Side-chain edits in an antibody Fv modelled against a single-stranded DNA-binding protein

The starting design was an antibody Fv set against a Bacillota single-stranded DNA-binding protein, with its light-chain loops and CDR-H3 lying across a surface of strands and helices. All structures and changes in binding described here were computed, not measured.

Target: MTNVVVLIGVIQKAYYDKQKDSYFVDLKLEKTIKNEAGTIEFETYKVKLWKGCYHDISSLSSFKPDLILGVKGRLEKDGEEVYVVAEKISFLGKNK

Starting design: VH: DVKLVESGGGLVKLGGSLKLSCAASGFTFSDYYMSWVRQTPEKRLELVATIDDDGSSTYHPDTMKGRFTISRDNAKNTLYLQMSSLKSEDTALYYCAREGDTPVIVLKYWGQGTTLTVSS VL: DVVMTQTPLSLPVSLGDPASISCRSSQSSSIIDITNLVHWYLQKPGQSPKLLIYKLDDLASGVPDKFSGSGSGTDFTLKISRVEAEDQGVYFCSQDLVLRVTFGGGTKLEIK

Predicted complex (target, then binder):
Amino acid sequence: MTNVVVLIGVIQKAYYDKQKDSYFVDLKLEKTIKNEAGTIEFETYKVKLWKGCYHDISSLSSFKPDLILGVKGRLEKDGEEVYVVAEKISFLGKNK
Amino acid sequence: DVKLVESGGGLVKLGGSLKLSCAASGFTFSDYYMSWVRQTPEKRLELVATIDDDGSSTYHPDTMKGRFTISRDNAKNTLYLQMSSLKSEDTALYYCAREGDTPVIVLKYWGQGTTLTVSS
Amino acid sequence: DVVMTQTPLSLPVSLGDPASISCRSSQSSSIIDITNLVHWYLQKPGQSPKLLIYKLDDLASGVPDKFSGSGSGTDFTLKISRVEAEDQGVYFCSQDLVLRVTFGGGTKLEIK
């Protein structure tokens, strides 16, 4: 029985979700397969963070464009909504 | 019963150094993020620094120009602010503040402050 | 850093009248949504700031329901339905991303 998710994506949005009473980011990822038009499609995943993890994100640059976040965590479900709960993060982006 | 008592303020010459202390009681000090916030003579509030619960991560706004260092001693229930290269604009009332107990992280508990006056 | 601009700076109010204080955030980027990270403090004369409203519109413990908060995007408002003498002081809005707080310039509320 295994529930493990690994994501690498660009931070699109950082916010406090009042209903879940938690800090979140939305990560944008490229799909691995281009569509029939030959263009790259993207998906956004909602990721719940813990306060220590969020503190590090806020220190790193006021969310510079193209800040890349690696997330290891698990899926959780709240009704029909599925979101990722982060257990470990890594900052993978290079500024320039 | 959360109690925060700042000390170590006083009169310091331009370019001088000073270390502020904040004695904490009534809670498990090592469980909480802490901050220093100052109030200028014009009554504006400015964050000076923030430190996480075990001291491994700190934050100082760019306006503090790297002259201030927040630290903590969890064995002594004490928060510190080391200030150096003091300027006249550093004259202020310095508050020690603790986060609340809610999932959102916000400054809920504040001490009474200690005054720093920087003179030429 | 996000700048919080507060208006008015001074707010004289007749006893029993409503009061309204505005706070506007700078847009440092479209990535950060501070709506549920806006908080309000009241500093009474001679006292430390006290948390009044947090997460936009939640009342801190012991705060009467004559206080309310609202807003979205960059525009936020604190309202007091009926001002009493104990409501005098300086009101500060803030935005706070895990204790990376910035404060508005303050609004001094006085009974005229």

Numbering is sequential along each chain; binder residues are marked VH or VL, and unmarked residues are the target's. CDR-L1 followed the strand from Q12 to Y16, CDR-L2 paired charges with K18 and D21, and CDR-L3 rested on Y23, Y54, H55 and S58. CDR-H3 reached Y16, D21, Y23 and K51. Each step was built on and compared with the current lead, initially this design.

1. VL I32P replaced a CDR-L1 isoleucine that grazed A14. The predicted effect was strongly unfavorable for binding. Proline packed against A14 and L60, but VL I31 lost its backbone hydrogen bond to A14, and VL D33 its salt bridge to K13. The rigid ring probably distorted the loop's fit along the strand.

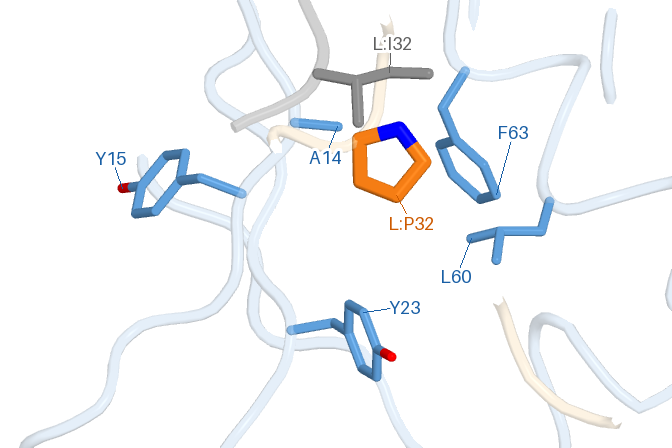
VL I32P near A14 and L60, with the old side chain gray, the new one orange and target residues blue. Each close-up shows one of several predicted models, with close polar atoms joined by dashes; the discussion ignores those that don't recur across predictions.

2. The edits were VH Y33M and VL D57N/L97G. The tyrosine had packed on K51, the aspartate had paired with K18, and the leucine had brushed Y54 and S58. For this variant, the predicted strength of binding grew, and it became the current lead. The pose shifted: methionine made no steady contact, asparagine hydrogen-bonded to K18, and glycine's backbone bonded to Y54. VL D96 gained hydrogen bonds to Y23 and H55. Removing the leucine may have let CDR-L3 settle against the helix, although no edit was tested alone.

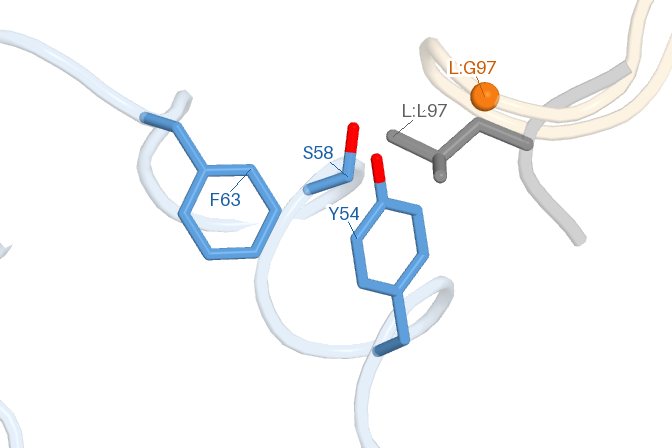
VL L97G beside Y54, S58 and F63.

3. VL N36Q lengthened an amide that hydrogen-bonded to the Y16 backbone and packed on Y16 and K18. According to the model, it likely diminished binding greatly. Glutamine barely reached either residue, and the VL D33 salt bridge to K13 disappeared. The extra methylene apparently carried the amide out of register.

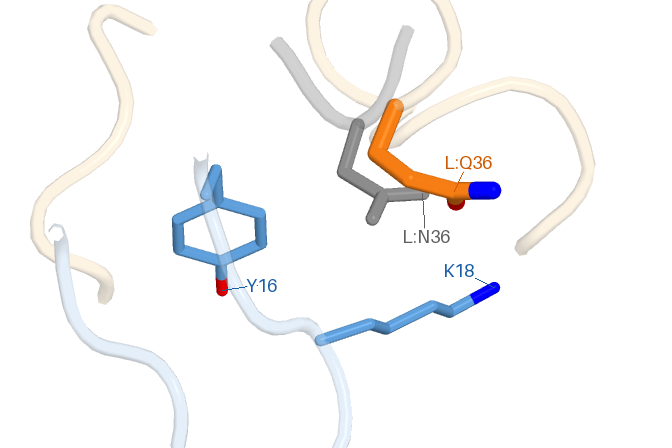
VL N36Q beside Y16 and K18.

4. VL D33F removed an aspartate that formed a salt bridge with K13 and a backbone hydrogen bond with A14. The computed effect on binding was very unfavorable. No reliable placement of the Fv emerged. A bulky, uncharged ring cannot pair with lysine, and may also have disrupted the neighboring backbone bond.

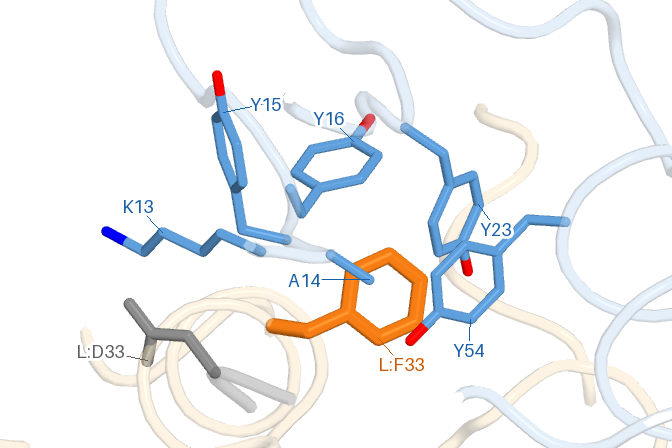
VL D33F laid onto the earlier pose, near K13, A14 and Y15.

5. VH I105V was combined with VL G97D/V98Y. The isoleucine had packed on H55, the glycine had bonded to Y54, and the valine had skimmed S58. The modelled strength of binding shrank. In a shifted pose, the new tyrosine packed on Y23, Y54, I57 and S58, and aspartate reached S59 and the L60 backbone, while VH V105 had no steady partner. The gains apparently did not repay the loss of contacts with H55 and of glycine's bond.

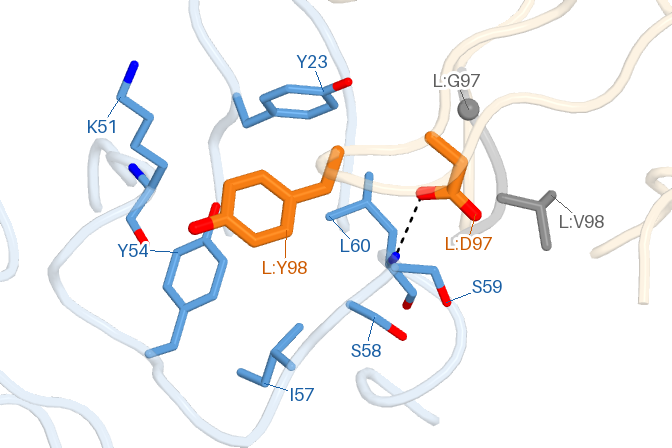
VL V98Y and G97D near Y23, Y54, S58 and L60, with the old binder laid onto the new pose.

6. VL G97Y put a ring on the glycine whose backbone bonded to Y54. The model indicated that this likely weakened binding severely. Tyrosine found no lasting contact, and VH I105 and VL D96 both let go of H55. This single edit suggested that a large side chain here hindered the loop's approach to the helix.

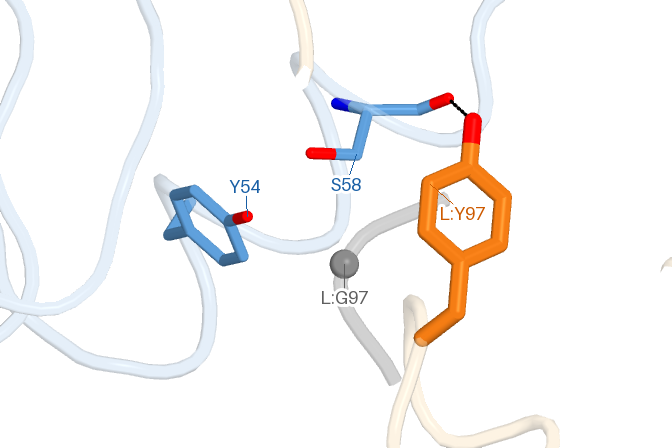
VL G97Y beside Y54 and S58.

7. VL I31L/G97L/R100P altered an isoleucine that bonded to A14 and packed on P65, the glycine at Y54, and an arginine that held H55 and paired with D56. The predicted effect was highly unfavorable for binding. VL L31 kept the A14 bond but packed on Q12 and F63, while VL L97 lay against Y15, Y23 and Y54. Proline made no steady contact. Nonpolar packing seemingly could not replace the polar links to the helix.

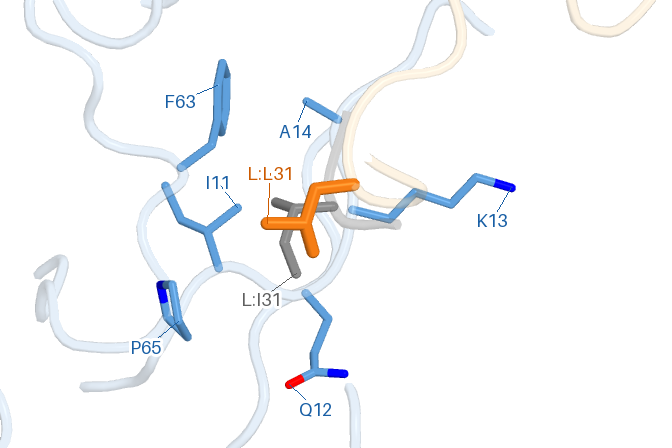
VL I31L among Q12, A14, F63 and P65.

8. VH P103M accompanied VL S30N/G97L. The proline had packed on Y16 and D21, the serine had grazed Q12, and the glycine had bonded to Y54. Predicted binding strength fell sharply. Methionine packed on and backbone-bonded to D21, Y23 and K51, leucine's backbone bonded to H55, and asparagine stayed marginal. Losing the Y54 bond and the VL K55 salt bridge to D21 may have outweighed these additions.

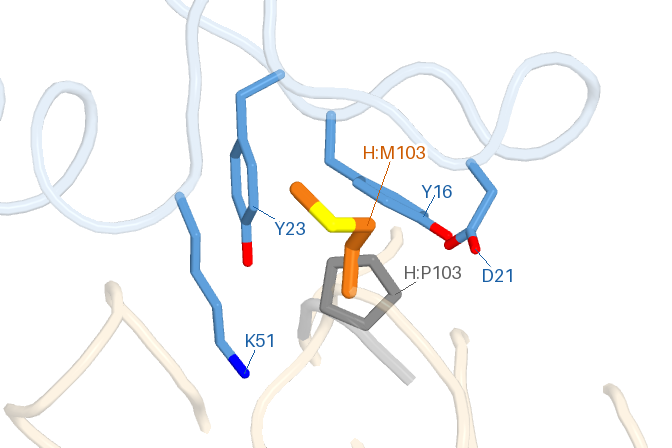
VH P103M among Y16, D21, Y23 and K51.

9. The edits were VH Y59E/E99R and VL L37A. The tyrosine had no steady contact, the glutamate paired with K51, and the leucine packed on Y16 and Y23. By the model's account, they likely diminished binding. The new glutamate stayed unengaged, arginine brought a positive charge near K51, and alanine reached neither tyrosine. Repulsion and lost packing were both plausible causes.

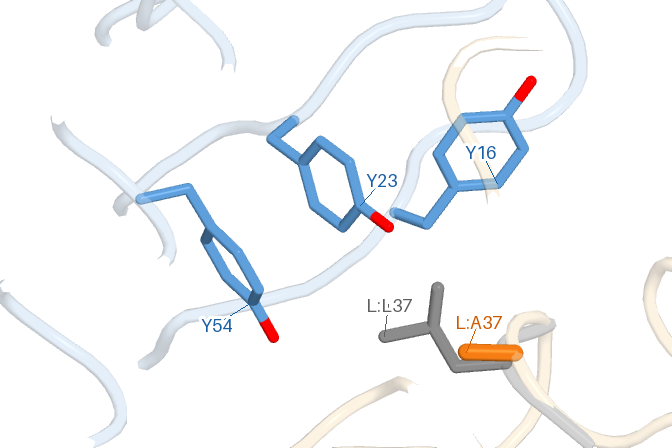
VL L37A beside Y16, Y23 and Y54.

10. VH V104I was joined by VL I31K/N36S. The valine had packed on Y16, the isoleucine had held A14 and P65, and the asparagine had engaged Y16 and K18. The computed effect was markedly unfavorable for binding. The complex could not be modelled with confidence. Lysine may have suited the nonpolar surroundings of P65 poorly, and serine may have fallen short of Y16.

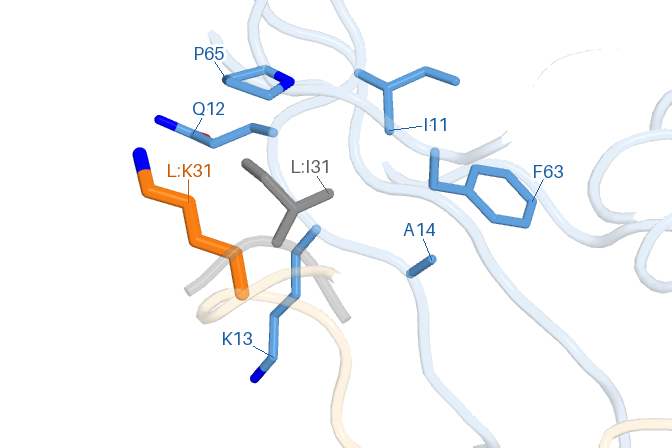
VL I31K laid onto the earlier pose, near I11, A14 and P65.

11. VL D33S/L37Q/G97F changed the partners of K13, of Y16 and Y23, and of Y54, respectively. For this variant, the expected strength of binding dropped steeply. Its placement was uncertain, so new contacts could not be read. Removing a charge, making a packing residue polar and enlarging the glycine could each have contributed.

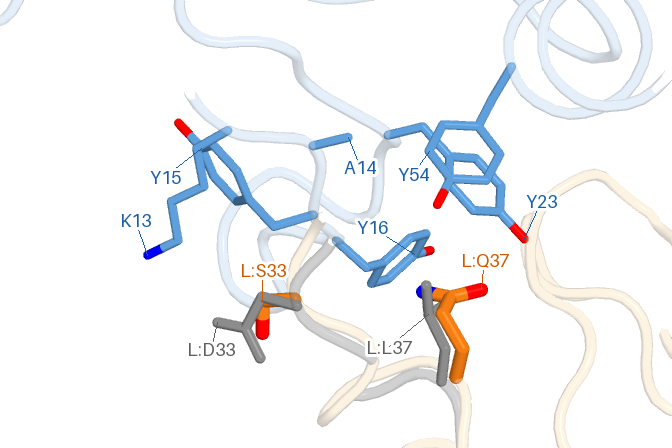
VL D33S and L37Q laid onto the earlier pose, near K13, Y16 and Y23.

12. VH V104Y and VL N36R/L37Q replaced residues that all packed on Y16, the asparagine also bonding to its backbone. The model suggested that they likely impaired binding severely. It gave no dependable pose. Larger side chains may have crowded Y16, and arginine may have been repelled by K18.

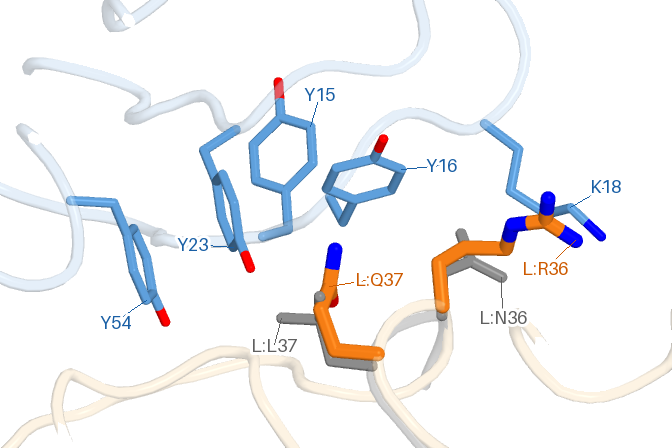
VL L37Q and N36R laid onto the earlier pose, near Y16, K18 and Y23.

13. VL I31Y replaced the isoleucine that packed on P65 and backbone-bonded to A14. The predicted effect was favorable for binding, and the variant became the current lead. Tyrosine kept the A14 bond, packed on I11, S61, P65 and L67, and hydrogen-bonded to the K64 backbone. A ring with a polar tip seemed to suit this largely nonpolar patch edged by backbone, even though VL D96 lost its bonds to Y23 and H55.

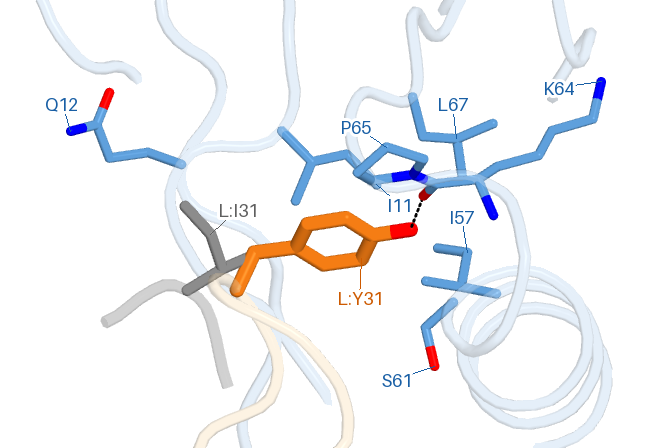
VL I31Y among I11, S61, K64, P65 and L67.

14. VH P103K was combined with VL G97L/L99I. In this lead, the proline packed on Y16 and D21 and backbone-bonded to Y23 and K51, the glycine bonded to Y54, and the leucine held S58 and S59. Modelled binding strength shrank greatly. Lysine engaged only D21, VL L97 packed on L60, and isoleucine merely packed on S58. Lost backbone bonds in both loops offered a likely explanation.

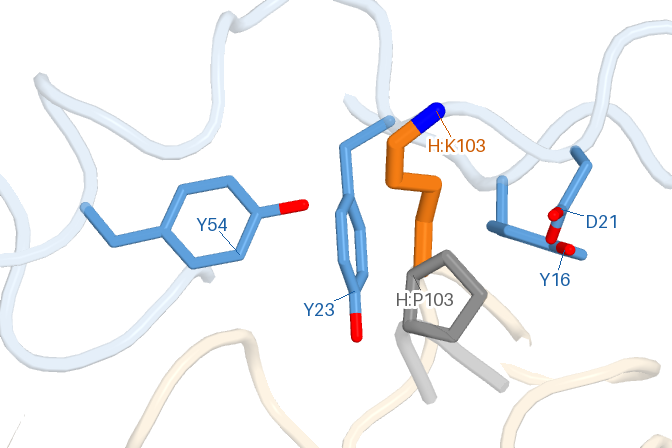
VH P103K near Y16, D21 and Y23.

15. VH P103L and VL S29R/D58E changed the same proline, a serine resting on S61, and an aspartate paired with K18. From what the model said, they likely reduced binding drastically. No trustworthy pose was found, leaving the cause unresolved, although proline's rigidity may have helped to shape CDR-H3.

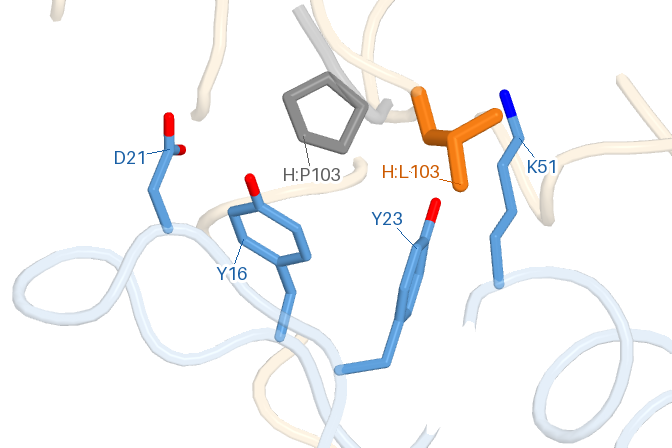
VH P103L laid onto the earlier pose, near Y16, D21, Y23 and K51.

16. VL Y31L/N57D/D96S replaced the tyrosine spanning I11 to L67, the asparagine bonded to K18, and an aspartate lightly touching Y23, Y54 and H55. The computed effect was strongly unfavorable for binding. Aspartate restored a salt bridge to K18, but serine had no steady contact, and leucine kept the A14 bond while packing only on L60 and P65. VL L99 also released S58 and S59. Giving up tyrosine's reach probably contributed.

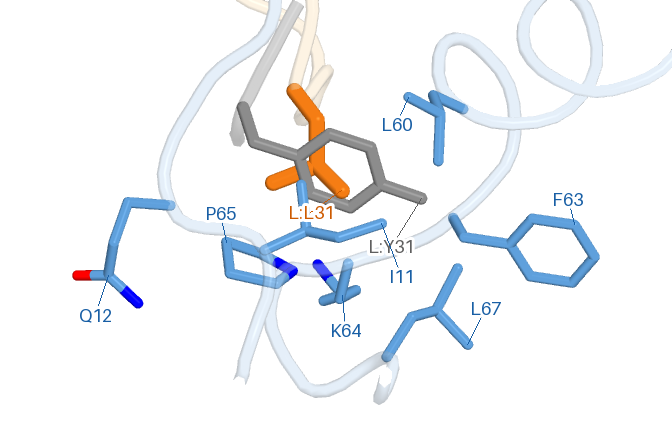
VL Y31L near I11, K64, P65 and L67.

The best design came from step 13 and carried VH Y33M and VL I31Y/D57N/L97G. It was predicted to bind better than the start, with a confidently modelled interface.

Final design: VH: DVKLVESGGGLVKLGGSLKLSCAASGFTFSDYMMSWVRQTPEKRLELVATIDDDGSSTYHPDTMKGRFTISRDNAKNTLYLQMSSLKSEDTALYYCAREGDTPVIVLKYWGQGTTLTVSS VL: DVVMTQTPLSLPVSLGDPASISCRSSQSSSYIDITNLVHWYLQKPGQSPKLLIYKLNDLASGVPDKFSGSGSGTDFTLKISRVEAEDQGVYFCSQDGVLRVTFGGGTKLEIK

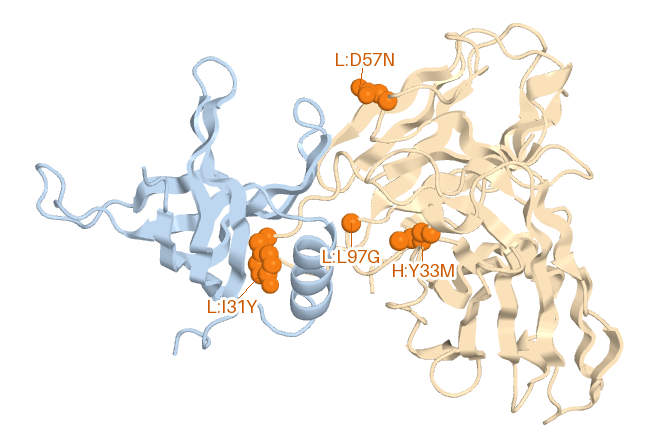
The final complex, with the target pale blue, the binder pale orange and side chains differing from the start as orange spheres.

The predictions favored a CDR-L1 fitted closely to the target's strand: tyrosine at VL 31 for the patch around I11 and P65, aspartate at VL 33 for K13, backbone bonds from both to A14, and asparagine at VL 36 for Y16. Against the helix, they favored glycine at VL 97. With less certainty, since these positions changed only in combination, they favored nonpolar VL L37, VH P103 and VH V104 around Y16, acidic VH E99 and VL D58 facing K51 and K18, and VL L99 and R100 along the helix. The changes to avoid were proline at VL 32, a longer amide at VL 36, bulk at VL 33 or 97, and probably positive charge beside the target's lysines. Added packing generally did not compensate for lost backbone hydrogen bonds and salt bridges.